The starting design is a nanobody that sits against helices and a loop of its target, an ArnR1-like winged helix-turn-helix domain-containing protein from Nitrososphaerota. Every structure and outcome here is computed, and none is measured.

Target: MPSSNTQENDESVSTPFLKHQYRTSFGITWDILRACMEAGIDGISVFKISQKANLSHSVVVDNCRRLTNVGIIKTNRIKKKYIFTITEKGIKFFYELEKFHDTIKEINIRY

Starting nanobody, numbered sequentially: QVQLQESGGGLVQPGGSLRLSCAASGTLSRMPYLGWYRQAPGKERELVASIDKNGNASYAESVEGRFTISRDNVKNTLYLQMNSLKPEDTAMYYCRDIVEDSWGQGTQVTVSS

Co-folded model of the target and the binder:
Amino acid sequence: MPSSNTQENDESVSTPFLKHQYRTSFGITWDILRACMEAGIDGISVFKISQKANLSHSVVVDNCRRLTNVGIIKTNRIKKKYIFTITEKGIKFFYELEKFHDTIKEINIRY
Amino acid sequence: QVQLQESGGGLVQPGGSLRLSCAASGTLSRMPYLGWYRQAPGKERELVASIDKNGNASYAESVEGRFTISRDNVKNTLYLQMNSLKPEDTAMYYCRDIVEDSWGQGTQVTVSS
Repeated sequence: MPSSNTQENDESVSTPFLKHQYRTSFGITWDILRACMEAGIDGISVFKISQKANLSHSVVVDNCRRLTNVGIIKTNRIKKKYIFTITEKGIKFFYELEKFHDTIKEINIRY
Repeated sequence: QVQLQESGGGLVQPGGSLRLSCAASGTLSRMPYLGWYRQAPGKERELVASIDKNGNASYAESVEGRFTISRDNVKNTLYLQMNSLKPEDTAMYYCRDIVEDSWGQGTQVTVSS
């Protein structure tokens, strides 16, 4: 984890969740997939993911493209909007992430 | 090795209700993501409701507000309460342990006047 000296600049740094640094790729993936799981079978838009996960539009789009490419989520275009739904592969993957996350909490590791 | 057995299907008139049950031979609380799927003739099997280990449920738009999934870890049973049934709900219904890819044998639901 890098030093926290970059918080001085004012804009596109990540949210206060990570005071002096941006979220890791694990954290971003976790938050996006959790948003997809909560939205359920109907899926979720980029805007709603951005809102729930507190991520910029570009970060959400880039990560959702990568997740779609590996089959973790599916991208559908409905009424000129992109809607993302978690796949069965994605549900299994999220379960593994959830187990890992729970283990981290049990051993009191902060990330 | 875990066996899932559905029951509660049948013939019902439009607007009617049915409650499907899925009995598990193993411990239901060890199954963190459970779902009900349906398959109409000539169609692909589709997930219509799912429930996680904490009781959080999710539904397909076509059944939301009419179907309710629930789990009873004491009785080792997953339920699907189906209200306001429509002819398009006619299908073979399956319960599934989504994580372990275990399926039940299915129970037929037919909505017809």

The binder's P32, Y33, I98 and V99 cover a helical patch formed by the target's M37, I91 and Y95. Around it, binder K53, R96 and D101 form salt bridges with target E98, E88 and K92, respectively. Binder L47, S58 and E61 meet the target loop at I41 and D42.

Each variant is compared with the reference, the best design so far. Replacements always name binder residues.

## Variant 1

What does D101P do in CDR3?

Prediction: It diminishes binding. D101 pairs with target K92, whereas the proline variant has no reliable pose. Lost charge or a constrained backbone could be responsible.

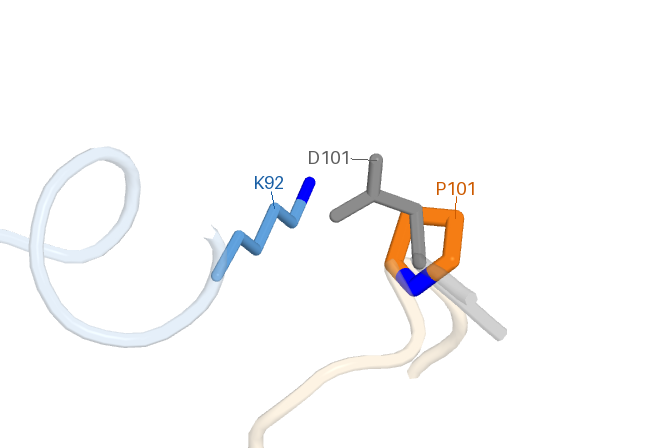
D101P near target K92, with the old side chain gray, the new one orange and target residues blue. These views use one predicted model apiece and draw its polar contacts as dashes; the text follows the consensus of the predictions, so the two can differ.

## Variant 2

How does V99T fare in CDR3?

Prediction: Binding diminishes. V99 rests against target Y95, and with threonine the binder cannot be placed confidently. The shape is similar, so a hydroxyl probably suits this aromatic neighbor less than a methyl.

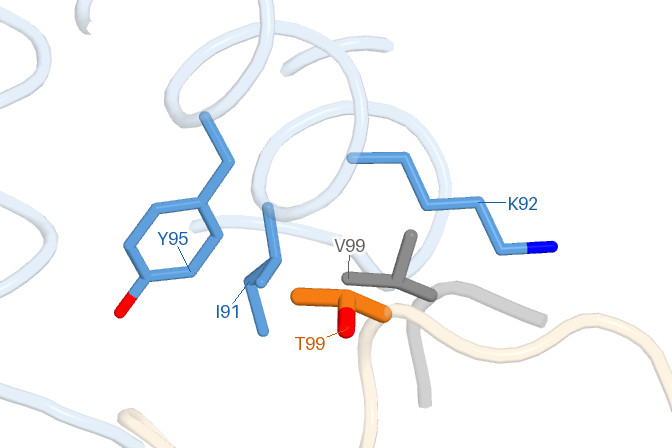
V99T with target I91, K92 and Y95.

## Variant 3

What follows from S58W in CDR2?

Prediction: This replacement diminishes binding, and the pose becomes uncertain. S58 hydrogen-bonds to the backbone of target I41, a role for which tryptophan is probably too bulky.

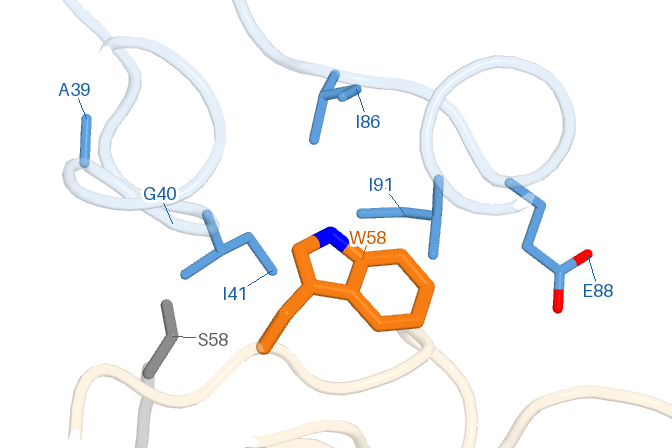
S58W with target G40, I41 and their neighbors.

## Variant 4

What is the effect of N54Y in CDR2?

Prediction: Binding is diminished. N54 has no stable contact with the target, yet the tyrosine variant lacks a dependable pose. The contacts do not explain why.

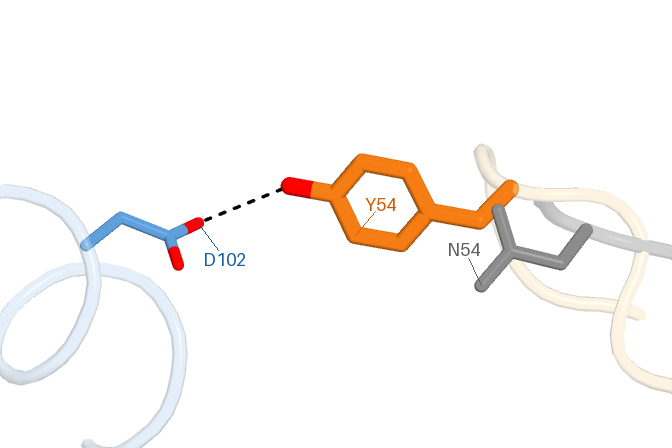
N54Y near target D102.

## Variant 5

How does I98V in CDR3 compare?

Prediction: It greatly boosts binding and becomes the reference. Isoleucine lies against target I91, while valine, one carbon smaller, meets both I91 and E88.

Elsewhere, the backbone of binder P32 gains a hydrogen bond to target Y95, binder S58 settles against target I41, and binder R96 packs against target E88 while leaving the like-charged K92. Binder V99 loses its contact with Y95. The smaller side chain may let the whole face seat better.

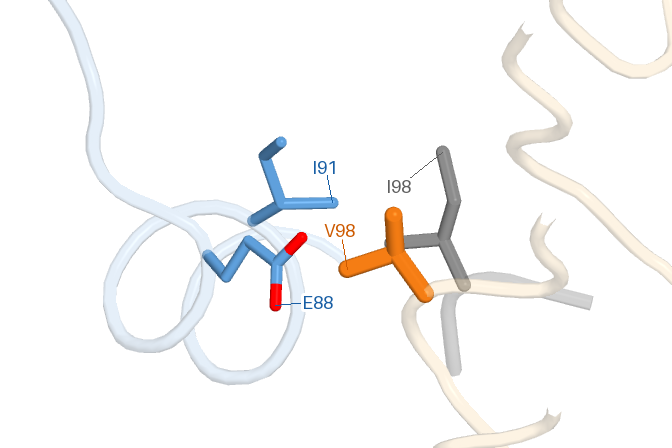
I98V with target E88 and I91.

## Variant 6

What happens with Y33I/S58L, in CDR1 and CDR2?

Prediction: Binding diminishes sharply, and no trustworthy pose emerges. The pair removes the ring spanning target M37, I91 and Y95 and the hydroxyl bonded to the backbone of target I41. This variant cannot separate their effects.

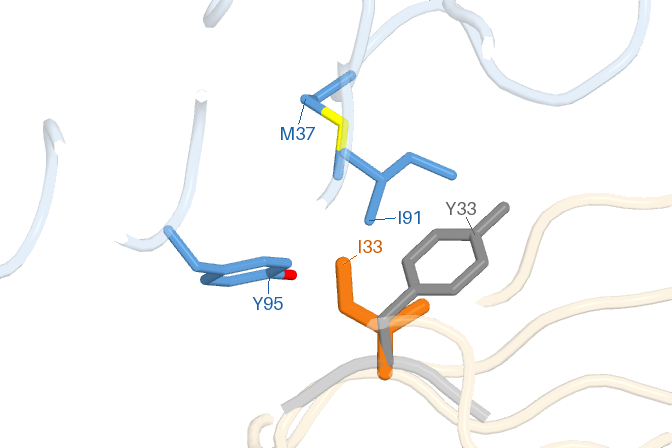
Y33I with target M37, I91 and Y95, the variant laid onto the earlier design's pose.

## Variant 7

What does Y59F do in CDR2?

Prediction: Binding is essentially unchanged, and the reference stays. Either ring only grazes target I41 and D42, so the hydroxyl seems dispensable.

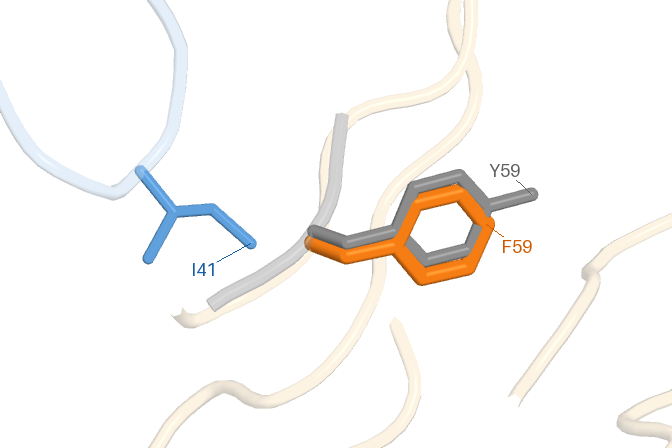
Y59F near target I41.

## Variant 8

How does N56K fare in CDR2?

Prediction: It boosts binding and is carried forward. N56 has no lasting target contact, but lysine hydrogen-bonds to the backbone of target E38. Its longer reach probably lets it find a carbonyl that asparagine misses.

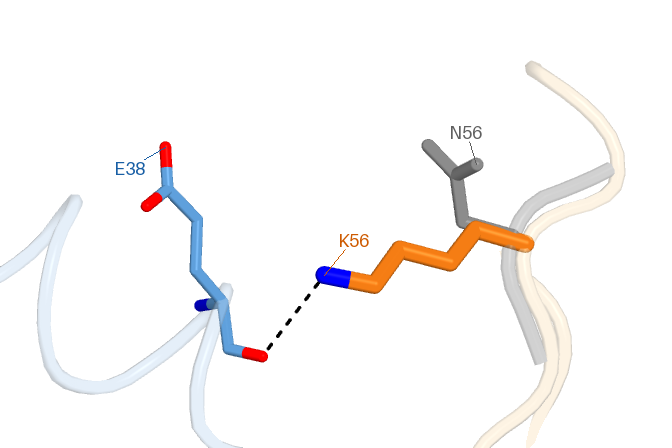
N56K with target E38.

## Variant 9

What follows from S29A in CDR1?

Prediction: Binding stays about the same, and the replacement is not kept. Neither serine nor alanine engages the target steadily.

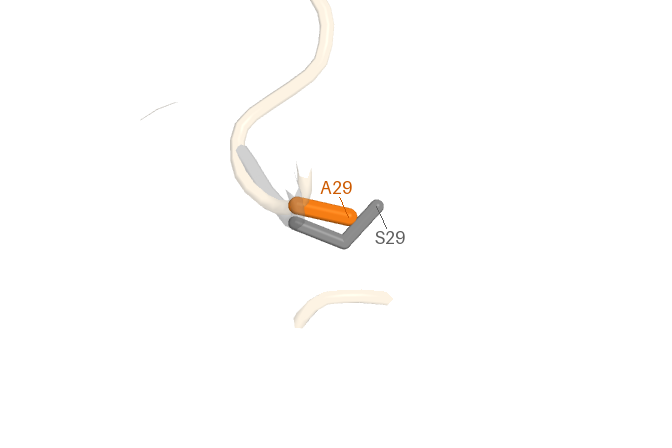
S29A, with no target residue close enough to be drawn.

## Variant 10

What is the effect of S50E in CDR2?

Prediction: Binding is greatly diminished. Serine only brushes target I41, while glutamate presses against it, and the pose shifts. Binder P32 gains contact with target M37, and binder Y33 packs against and hydrogen-bonds to target G40.

In exchange, P32 loses its hydrogen bond to target Y95, Y33 leaves that ring, and binder Y37 loses its hydrogen bond to target E88. A larger, charged side chain beside hydrophobic I41 seems to push the binder off better contacts.

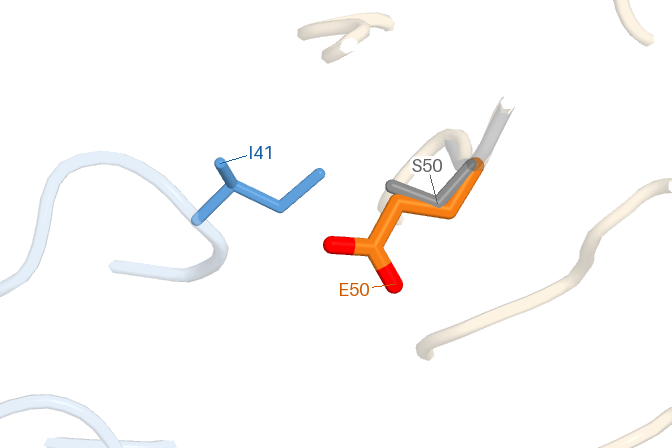
S50E with target I41, the old binder laid onto the new pose.

## Variant 11

How does P32A/S50P, in CDR1 and CDR2, compare?

Prediction: The pair diminishes binding. A32 keeps proline's packing and backbone hydrogen bond with target Y95, and P50 lies more fully against target I41 than serine does. Binder E61 loses its backbone hydrogen bond to target D42, though also the repulsion between their charges. Neither replacement can be blamed alone.

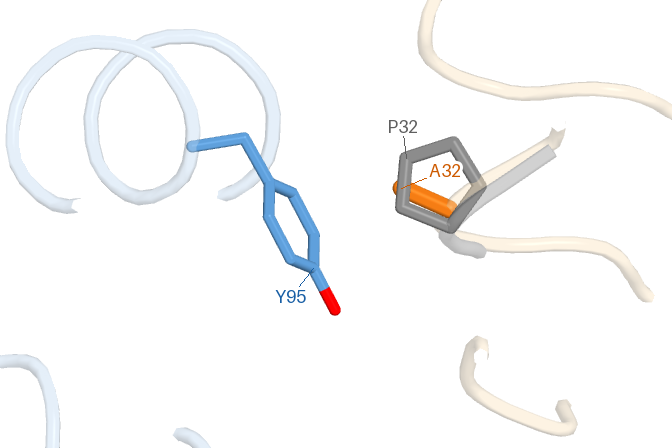
P32A with target Y95.

## Variant 12

What does S58L do by itself?

Prediction: It diminishes binding greatly, leaving the pose unresolved. Serine nestles against target I41 and bonds to its backbone. Leucine, like tryptophan, is larger and lacks the hydroxyl, suggesting a need for something small and polar. This replacement could account for the result of variant 6, so the effect of Y33I remains unknown.

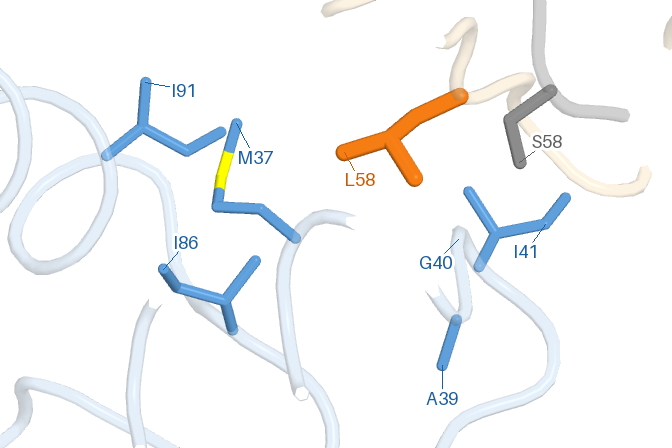
S58L with target M37, G40, I41 and their neighbors.

## Variant 13

What happens with L28M/E100G, in CDR1 and CDR3?

Prediction: Together they boost binding, giving a new reference. Neither position holds a steady target contact before or after. Binder V99 regains target Y95, while binder R96 stops packing against target E88. An indirect change in loop shape is plausible, but neither replacement can be credited separately.

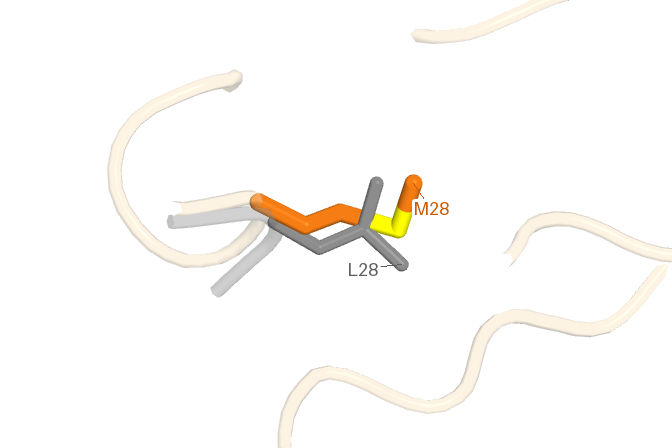
L28M, with no target residue close enough to be drawn.

## Variant 14

How does the reversion V98I fare?

Prediction: Binding diminishes steeply. Isoleucine touches target E88 and I91 just as valine does, so the contacts alone offer no explanation. The result agrees with variant 5 and suggests that the extra carbon fits poorly.

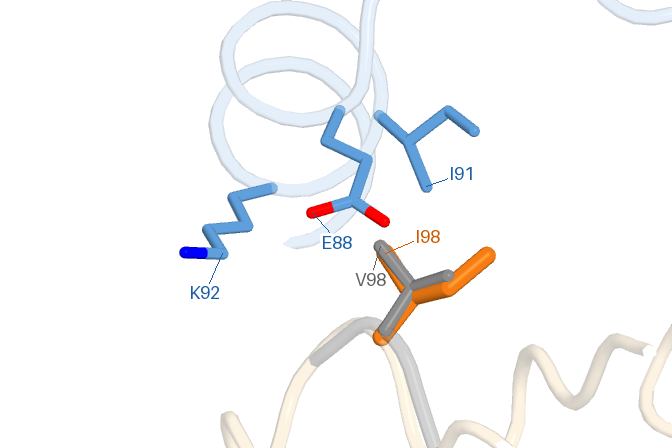
V98I with target E88, I91 and K92.

## Variant 15

What follows from V98L?

Prediction: Binding is strongly diminished. Valine fits against target E88 and I91, whereas leucine yields no convincing pose. Leucine and isoleucine branch differently but are equally large, which points to limited space.

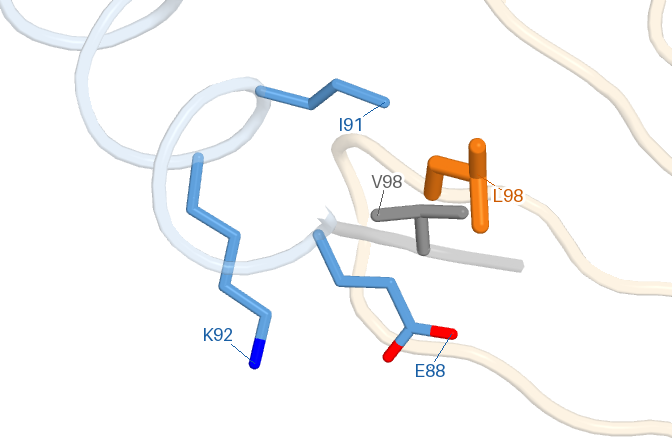
V98L with target E88, I91 and K92.

## Variant 16

What does S29A do in the current reference?

Prediction: Again it makes no appreciable difference and is not kept. Both side chains remain without a stable target contact.

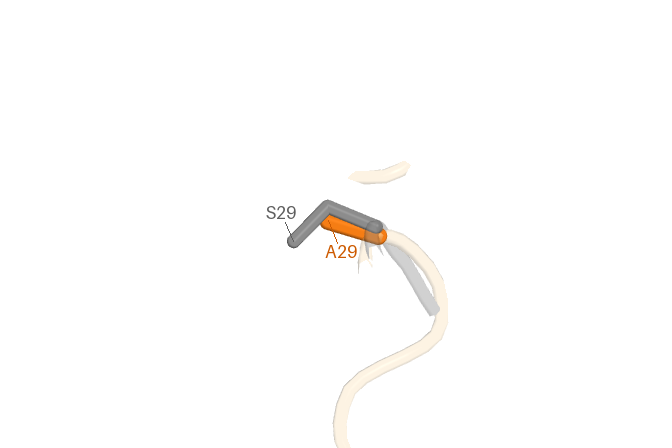
S29A, with no target residue near enough to show.

## What the target wants

The best design overall is variant 13, carrying L28M/N56K/I98V/E100G. It has a confidently modelled interface and is predicted to bind far better than the start.

Final nanobody: QVQLQESGGGLVQPGGSLRLSCAASGTMSRMPYLGWYRQAPGKERELVASIDKNGKASYAESVEGRFTISRDNVKNTLYLQMNSLKPEDTAMYYCRDVVGDSWGQGTQVTVSS

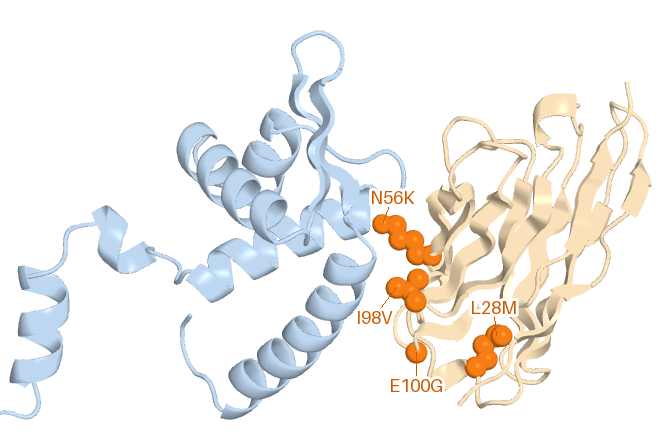
The final complex, target pale blue and binder pale orange, with side chains that differ from the start as orange spheres.

The predictions favor a close-fitting, largely nonpolar surface over the target's M37, I91 and Y95, supplied by binder P32, Y33, V98 and V99. Size appears decisive at binder position 98, where valine beats both isoleucine and leucine. At position 99, valine is preferred to polar threonine.

Around that patch, the favored design pairs binder K53 with target E98, binder R96 and Y37 with target E88, and binder D101 with target K92, although only D101 is varied here. A long hydrogen-bond donor, lysine, suits binder position 56, reaching the backbone of target E38. At the target's I41 loop, binder L47 supplies packing, and the predictions favor small serines at binder positions 50 and 58.

They disfavor bulky hydrophobic residues at binder position 58, glutamate at 50, tyrosine at 54, proline at 101 and the P32A/S50P pair. Conservative replacements at 29 and 59 are predicted to matter little.